The starting design was a 65-residue minibinder directed against SMT3, a ubiquitin-like protein of budding yeasts (Saccharomycetales).

Target sequence: MSDENTPKPENKSDTHINLKVSDGTSEVFFKIKRSTPLKRLMDAFCKRQGKDSSSLRFLFDGHRVNPEDTPEDLDMEESDVIEAHREQVGGYIEFSCASGC

Starting design: PPPPSLRATFMMASRIVDRHPGSAAEIRAAIIREMRRRGIRPERYYIHVEVDEKSGAIMLEEAPP

Predicted starting complex, target first:
């Protein structure tokens, strides 16, 4: 009875992942732990761009990234790219009526 | 030779973070020092290092010239 235990060198390249975020104008590289929620990356990118975090949506492989997702959850690979796009907020146009005139 | 790409520069910085003990400021200084040794102008980049006890987050961005 022998357990197959091949110890890998523990370095940050196994526990951390390098990602790129692009909004078409800017590119920002992040190195985060694979267990870190992507909210942190999304908030940092928004803060750096001077935008509200609710004004952007982030896509990975064409799918929307949720703030609670992690690179591990999405099975991201080294040097993967996340796309930032403007969030189209659902809404209606308020109609001002003539009685206020 | 042409200047290294942002990706290549980030990967160099990423390796320093992997092996350099210390505070975020010490790591950032080490990254800048290595950039200068390689002839890379650090002012062309926005370099942010943040060390969490649990997550350890690093952000690197190329600044416009």
């Amino acid at each position: 009875m022998s357990d197959e235990n091949t110890p890998k060198p523990e370095n940050k390249s196994d526990t951390h992942i390098n990602l790129k975020v692009s909004d078409g104008t800017s590119e920002v590289f992040f190195k985060i732990k694979r267990s870190t929620p992507l909210k942190r990356l999304m908030d940092a990118f928004c803060k750096r761009q001077g935008k509200d975090s609710s004004s952007l949506r982030f896509l990975f492989d064409g799918h929307r990234v949720n703030p609670e997702d992690t690179p591990e959850d999405l099975d991201m690979e080294e040097s993967d790219v996340i796309e930032a796009h403007r969030e189209q907020v659902g809404g209606y146009i308020e109609f001002s009526c003539a009685s206020g005139c | 030779p042409p200047p290294p790409s942002l990706r290549a520069t980030f990967m160099m910085a990423s390796r320093i973070v992997d092996r350099h003990p210390g505070s975020a400021a010490e790591i950032r200084a080490a990254i800048i020092r290595e950039m200068r040794r390689r002839g890379i102008r650090p002012e062309r980049y926005y370099i942010h290092v943040e060390v969490d006890e649990k997550s350890g987050a690093i952000m690197l961005e190329e600044a416009p010239p």

All structures and outcomes described here were computed, and no affinity was measured.

The binder met the target through a helix and two strands. On its first helix, L6, R7 and F10 gathered around target F29, with F10 also reaching target N18, F30 and K31, while binder S14, V17 and D18 engaged that same lysine. The second strand paired with a target strand through backbone hydrogen bonds, from I58 to target K31 and from L60 to target F29. Binder E50 and D52 formed salt bridges with target R40, and binder Y46 and E61 lay against target R48.

Swapping in I58K+E61V produced a much stronger predicted binder. The pose shifted: K58 gave up the backbone pairing of I58 with target K31 for a backbone hydrogen bond to target H16, and V61 rested against target F30, whereas E61 had touched target V28 and formed a salt bridge with R48. Binder A57 and M59 also found new partners. The second strand appeared to have slid along the target into a more favorable register, although neither substitution could be credited alone. Both were carried forward.

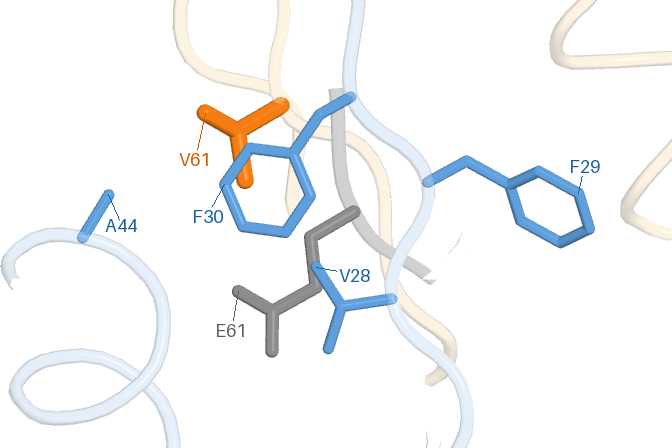
E61V is shown with the old binder laid onto the new pose, the old side chain in gray, the new one in orange, and target V28, F29, F30 and A44 in blue. Dashes in these pictures mark polar contacts in a single prediction; some don't hold up in repeat predictions, and the text doesn't count them.

With Y46G, affinity was expected to fall far below that of the best design so far. The tyrosine, on the first strand, had leaned against target R48, and glycine kept no steady contact. Binder K58, L60 and P64 lost interactions too, suggesting that a side chain here helped hold the neighboring strand in place.

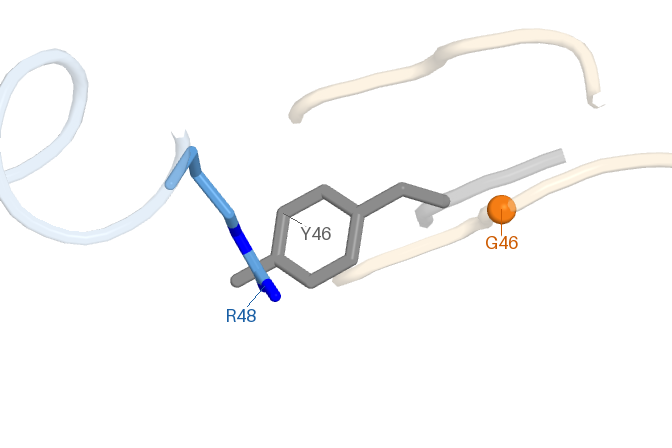
Y46G is shown beside target R48.

On the computed evidence, E50Y+K58L was a loss for binding. Y50, on the first strand, still touched target R40 but lacked the charge for a salt bridge. The pose shifted, L58 resumed the original backbone pairing with target K31, and binder A57 and M59 lost their newer contacts. A hydrophobic residue at position 58 may have favored the starting register, but this could not be separated from the missing salt bridge.

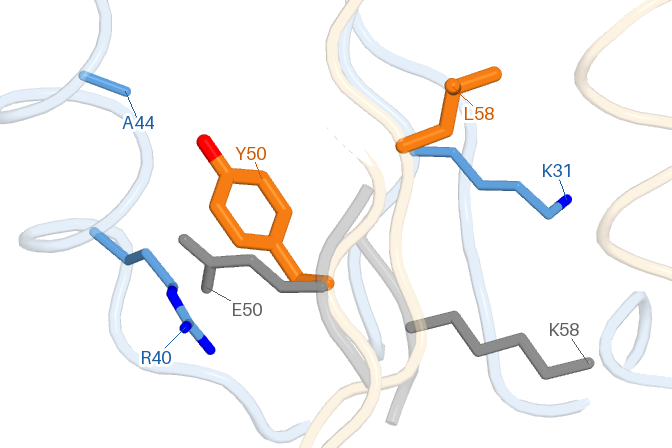
K58L and E50Y are shown with target K31, R40 and A44, the old binder laid onto the new pose.

Introducing F10M left the binder far weaker in the prediction. The phenylalanine had sat among target N18, F29, F30 and K31, whereas the mutant could not be placed reliably on the target. A flexible methionine probably could not replace the broad, rigid ring at the center of the helix contact.

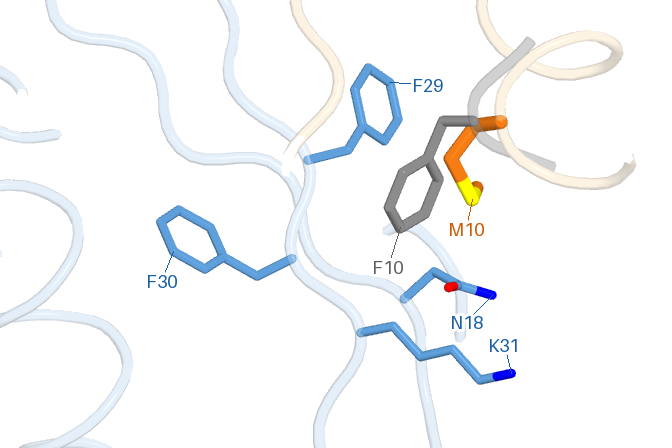
F10M is shown with target N18, F29, F30 and K31.

In the case of D18G+E62R, predicted affinity dropped sharply. D18 had formed a salt bridge with target K31, and the backbone of E62 had paired with target F29, but the mutant yielded no dependable pose. Glycine can destabilize a helix, and both substitutions made the binder more positive near a basic surface, so either could have contributed.

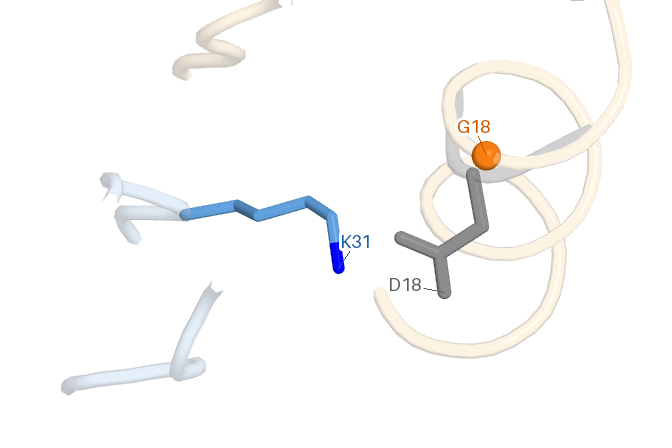
D18G is shown with target K31, the mutant laid onto the earlier design's pose.

E62F registered as a gain for modelled binding and joined the best design so far. This second-strand position kept its backbone hydrogen bond to target F29, so the contacts did not explain the improvement. One possibility was that phenylalanine suited a strand better than glutamate did.

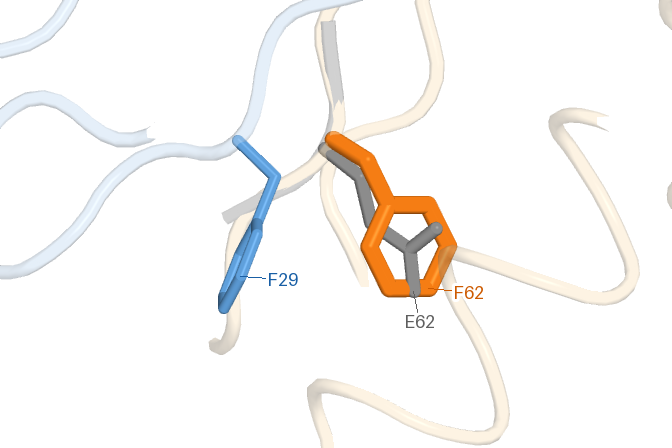
E62F is shown beside target F29.

With M11L+D18W swapped in, the binder was predicted to be much weaker. Of these helix residues, M11 had only grazed target N18 and E78, while D18 had held the salt bridge to target K31. No trustworthy pose emerged for the mutant. The bulky tryptophan may have fitted poorly, although an effect of the leucine could not be excluded.

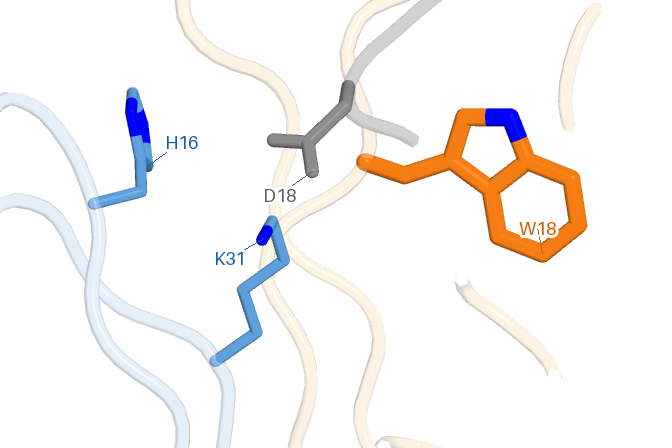
D18W is shown with target H16 and K31, the mutant laid onto the earlier design's pose.

After Y46D, affinity was expected to stay about where it was. Aspartate preserved the contact with target R48 and added a salt bridge, while binder M59 lost touch with target R40. Read alongside Y46G, this suggested that position 46 needed to engage the arginine, and that either a ring or a negative charge would serve. The tyrosine was retained.

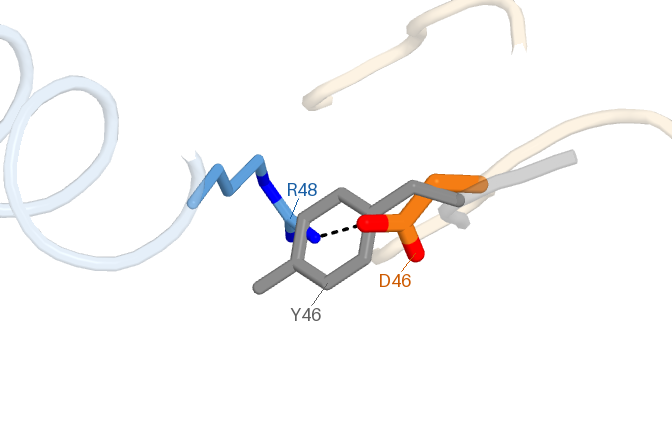
Y46D is shown beside target R48.

Judged by the prediction, P65Q benefited binding, and it was carried forward. Proline and glutamine alike only brushed target R48 from the binder's C-terminus, leaving the gain unexplained by the contacts.

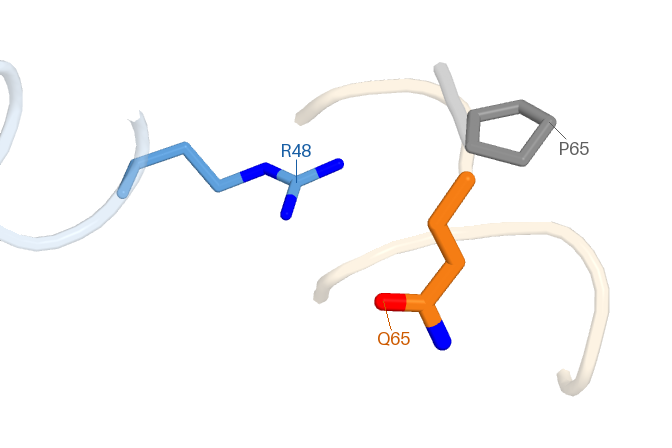
P65Q is shown with target R48.

Putting in A57V gave a weaker predicted binder than the best design so far. The alanine, on the second strand, had nestled against target K33, whereas valine made only glancing contact with target K33 and T36. Binder K58 also lost its backbone hydrogen bond to target H16. The branched side chain was probably too large to let this end of the strand sit closely.

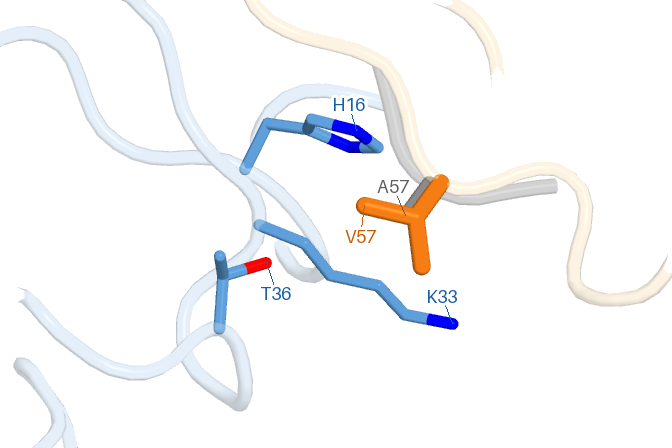
A57V is shown with target H16, K33 and T36.

With R15H, computed affinity remained essentially unchanged, and the substitution was not kept. Neither side chain made lasting contact with the target, consistent with a helix position outside the interface.

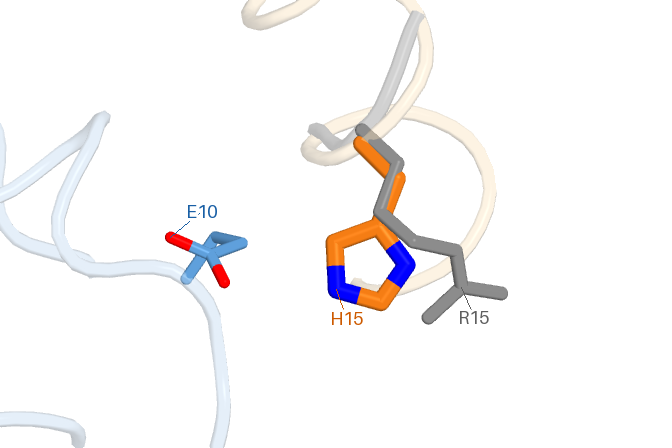
R15H is shown with target E10.

S14Y amounted to a loss for predicted binding. The serine had hydrogen-bonded from the helix to target N18 and K31. Tyrosine instead bonded to the backbone of target H16 and pressed against target I17, N18 and K31. Elsewhere, binder L60 gained contact with target K31 and binder R7 parted from target F29. The larger residue may have nudged the helix out of position, at a cost its new contacts did not repay.

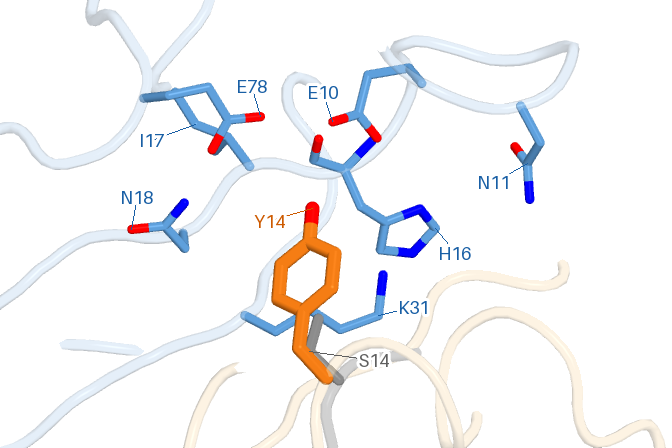
S14Y is shown among target residues including H16, I17, N18 and K31.

Once D18Q+P64G was introduced, the binder came out stronger in the prediction and became the best design so far. Q18 replaced the salt bridge to target K31 with a hydrogen bond and close packing, while G64, at the end of the second strand, kept the backbone hydrogen bond to target R48. The longer glutamine may have fitted the lysine better, or glycine may have relaxed the strand, but neither was tested alone. A negative charge at position 18 was evidently dispensable in this setting.

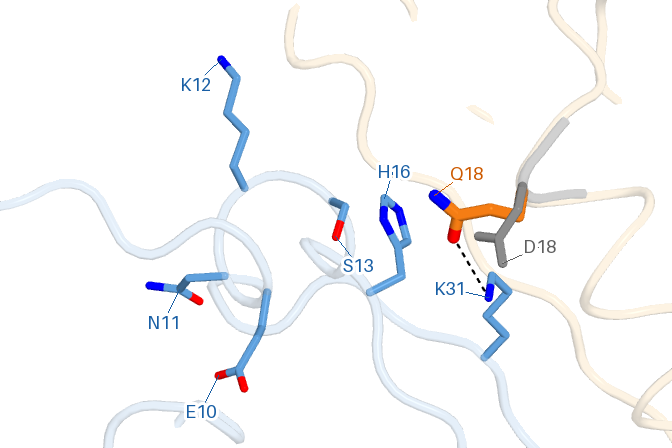
D18Q is shown among target residues including K12, H16 and K31.

In the presence of L6Y, affinity was predicted to decrease. The leucine, near the start of the helix, had rested on target F29, and tyrosine found no stable contact. This edge of the hydrophobic patch seemed to suit the smaller, wholly nonpolar side chain.

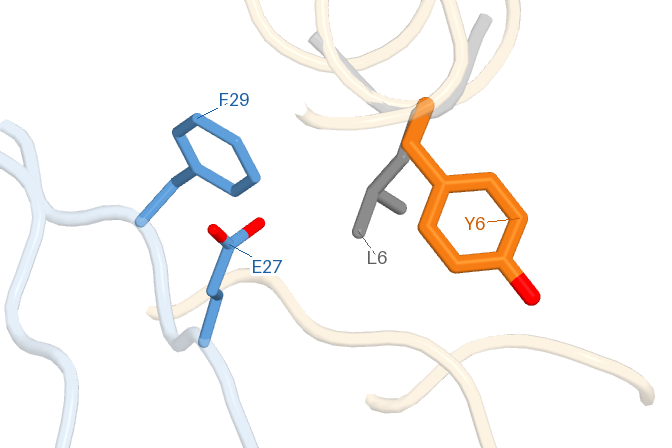
L6Y is shown with target E27 and F29.

F62Y appeared neutral for modelled binding, and phenylalanine stayed in place. The backbone hydrogen bond to target F29 persisted, and the added hydroxyl apparently mattered little, as would be expected if either aromatic residue supported the strand.

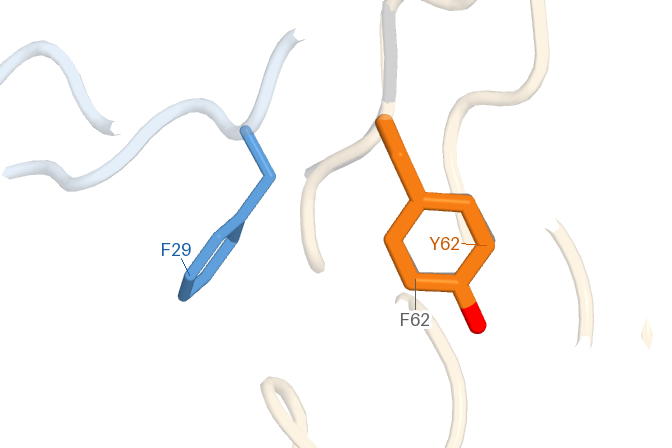
F62Y is shown beside target F29.

Swapping in F10G made the predicted binding far weaker. The ring had lain against target N18, F29 and F30, whereas glycine scarcely reached F29. Binder L6 also lost its hold on target F29, and a new hydrogen bond from binder R7 to target S79 did not compensate. Together with F10M, this pointed to the ring as an anchor for the helix.

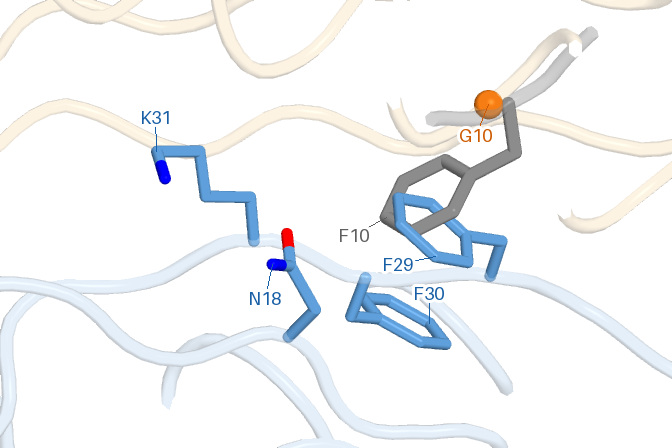
F10G is shown with target N18, F29, F30 and K31.

The best design overall carried D18Q+I58K+E61V+E62F+P64G+P65Q. Its interface was modelled with confidence, and its predicted binding was far better than that of the starting design.

Final design: PPPPSLRATFMMASRIVQRHPGSAAEIRAAIIREMRRRGIRPERYYIHVEVDEKSGAKMLVFAGQ

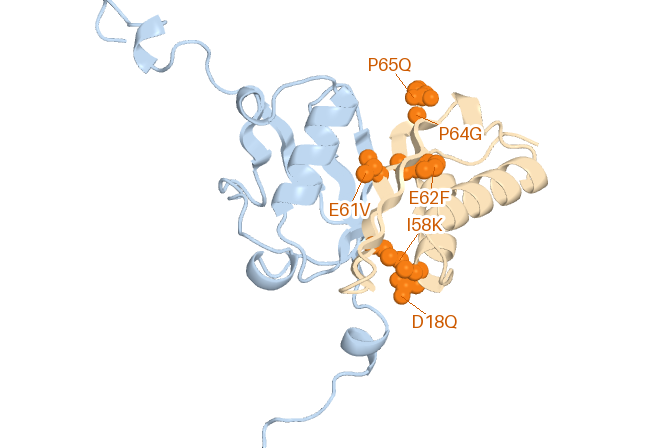
The final complex is shown with the target in pale blue, the binder in pale orange, and the side chains that differ from the start as orange spheres.

Taken together, the predictions favored a binder that paired a strand with target F29 to K31 and laid a helix over the same segment. In the preferred register, the backbones of binder L60 and F62 bonded to target K31 and F29, respectively, with a small A57 against target K33, K58 at target H16 and a hydrophobic V61 against target F30. Either phenylalanine or tyrosine suited position 62. On the helix, the predictions favored leucine at 6, phenylalanine at 10 and a small, hydrogen-bonding serine at 14. Glutamine at 18 did well in combination with glycine at 64, as did glutamine at 65. The target's arginines were well served by tyrosine or aspartate at binder position 46 for R48, and by glutamate at 50 for R40.

The predictions argued against replacing the ring at binder position 10, removing the side chain at 46, or adding bulk at 6, 14 or 57. They also disfavored E50Y+K58L, D18G+E62R and M11L+D18W, although those cautions applied to the pairs and could not be assigned to any single substitution.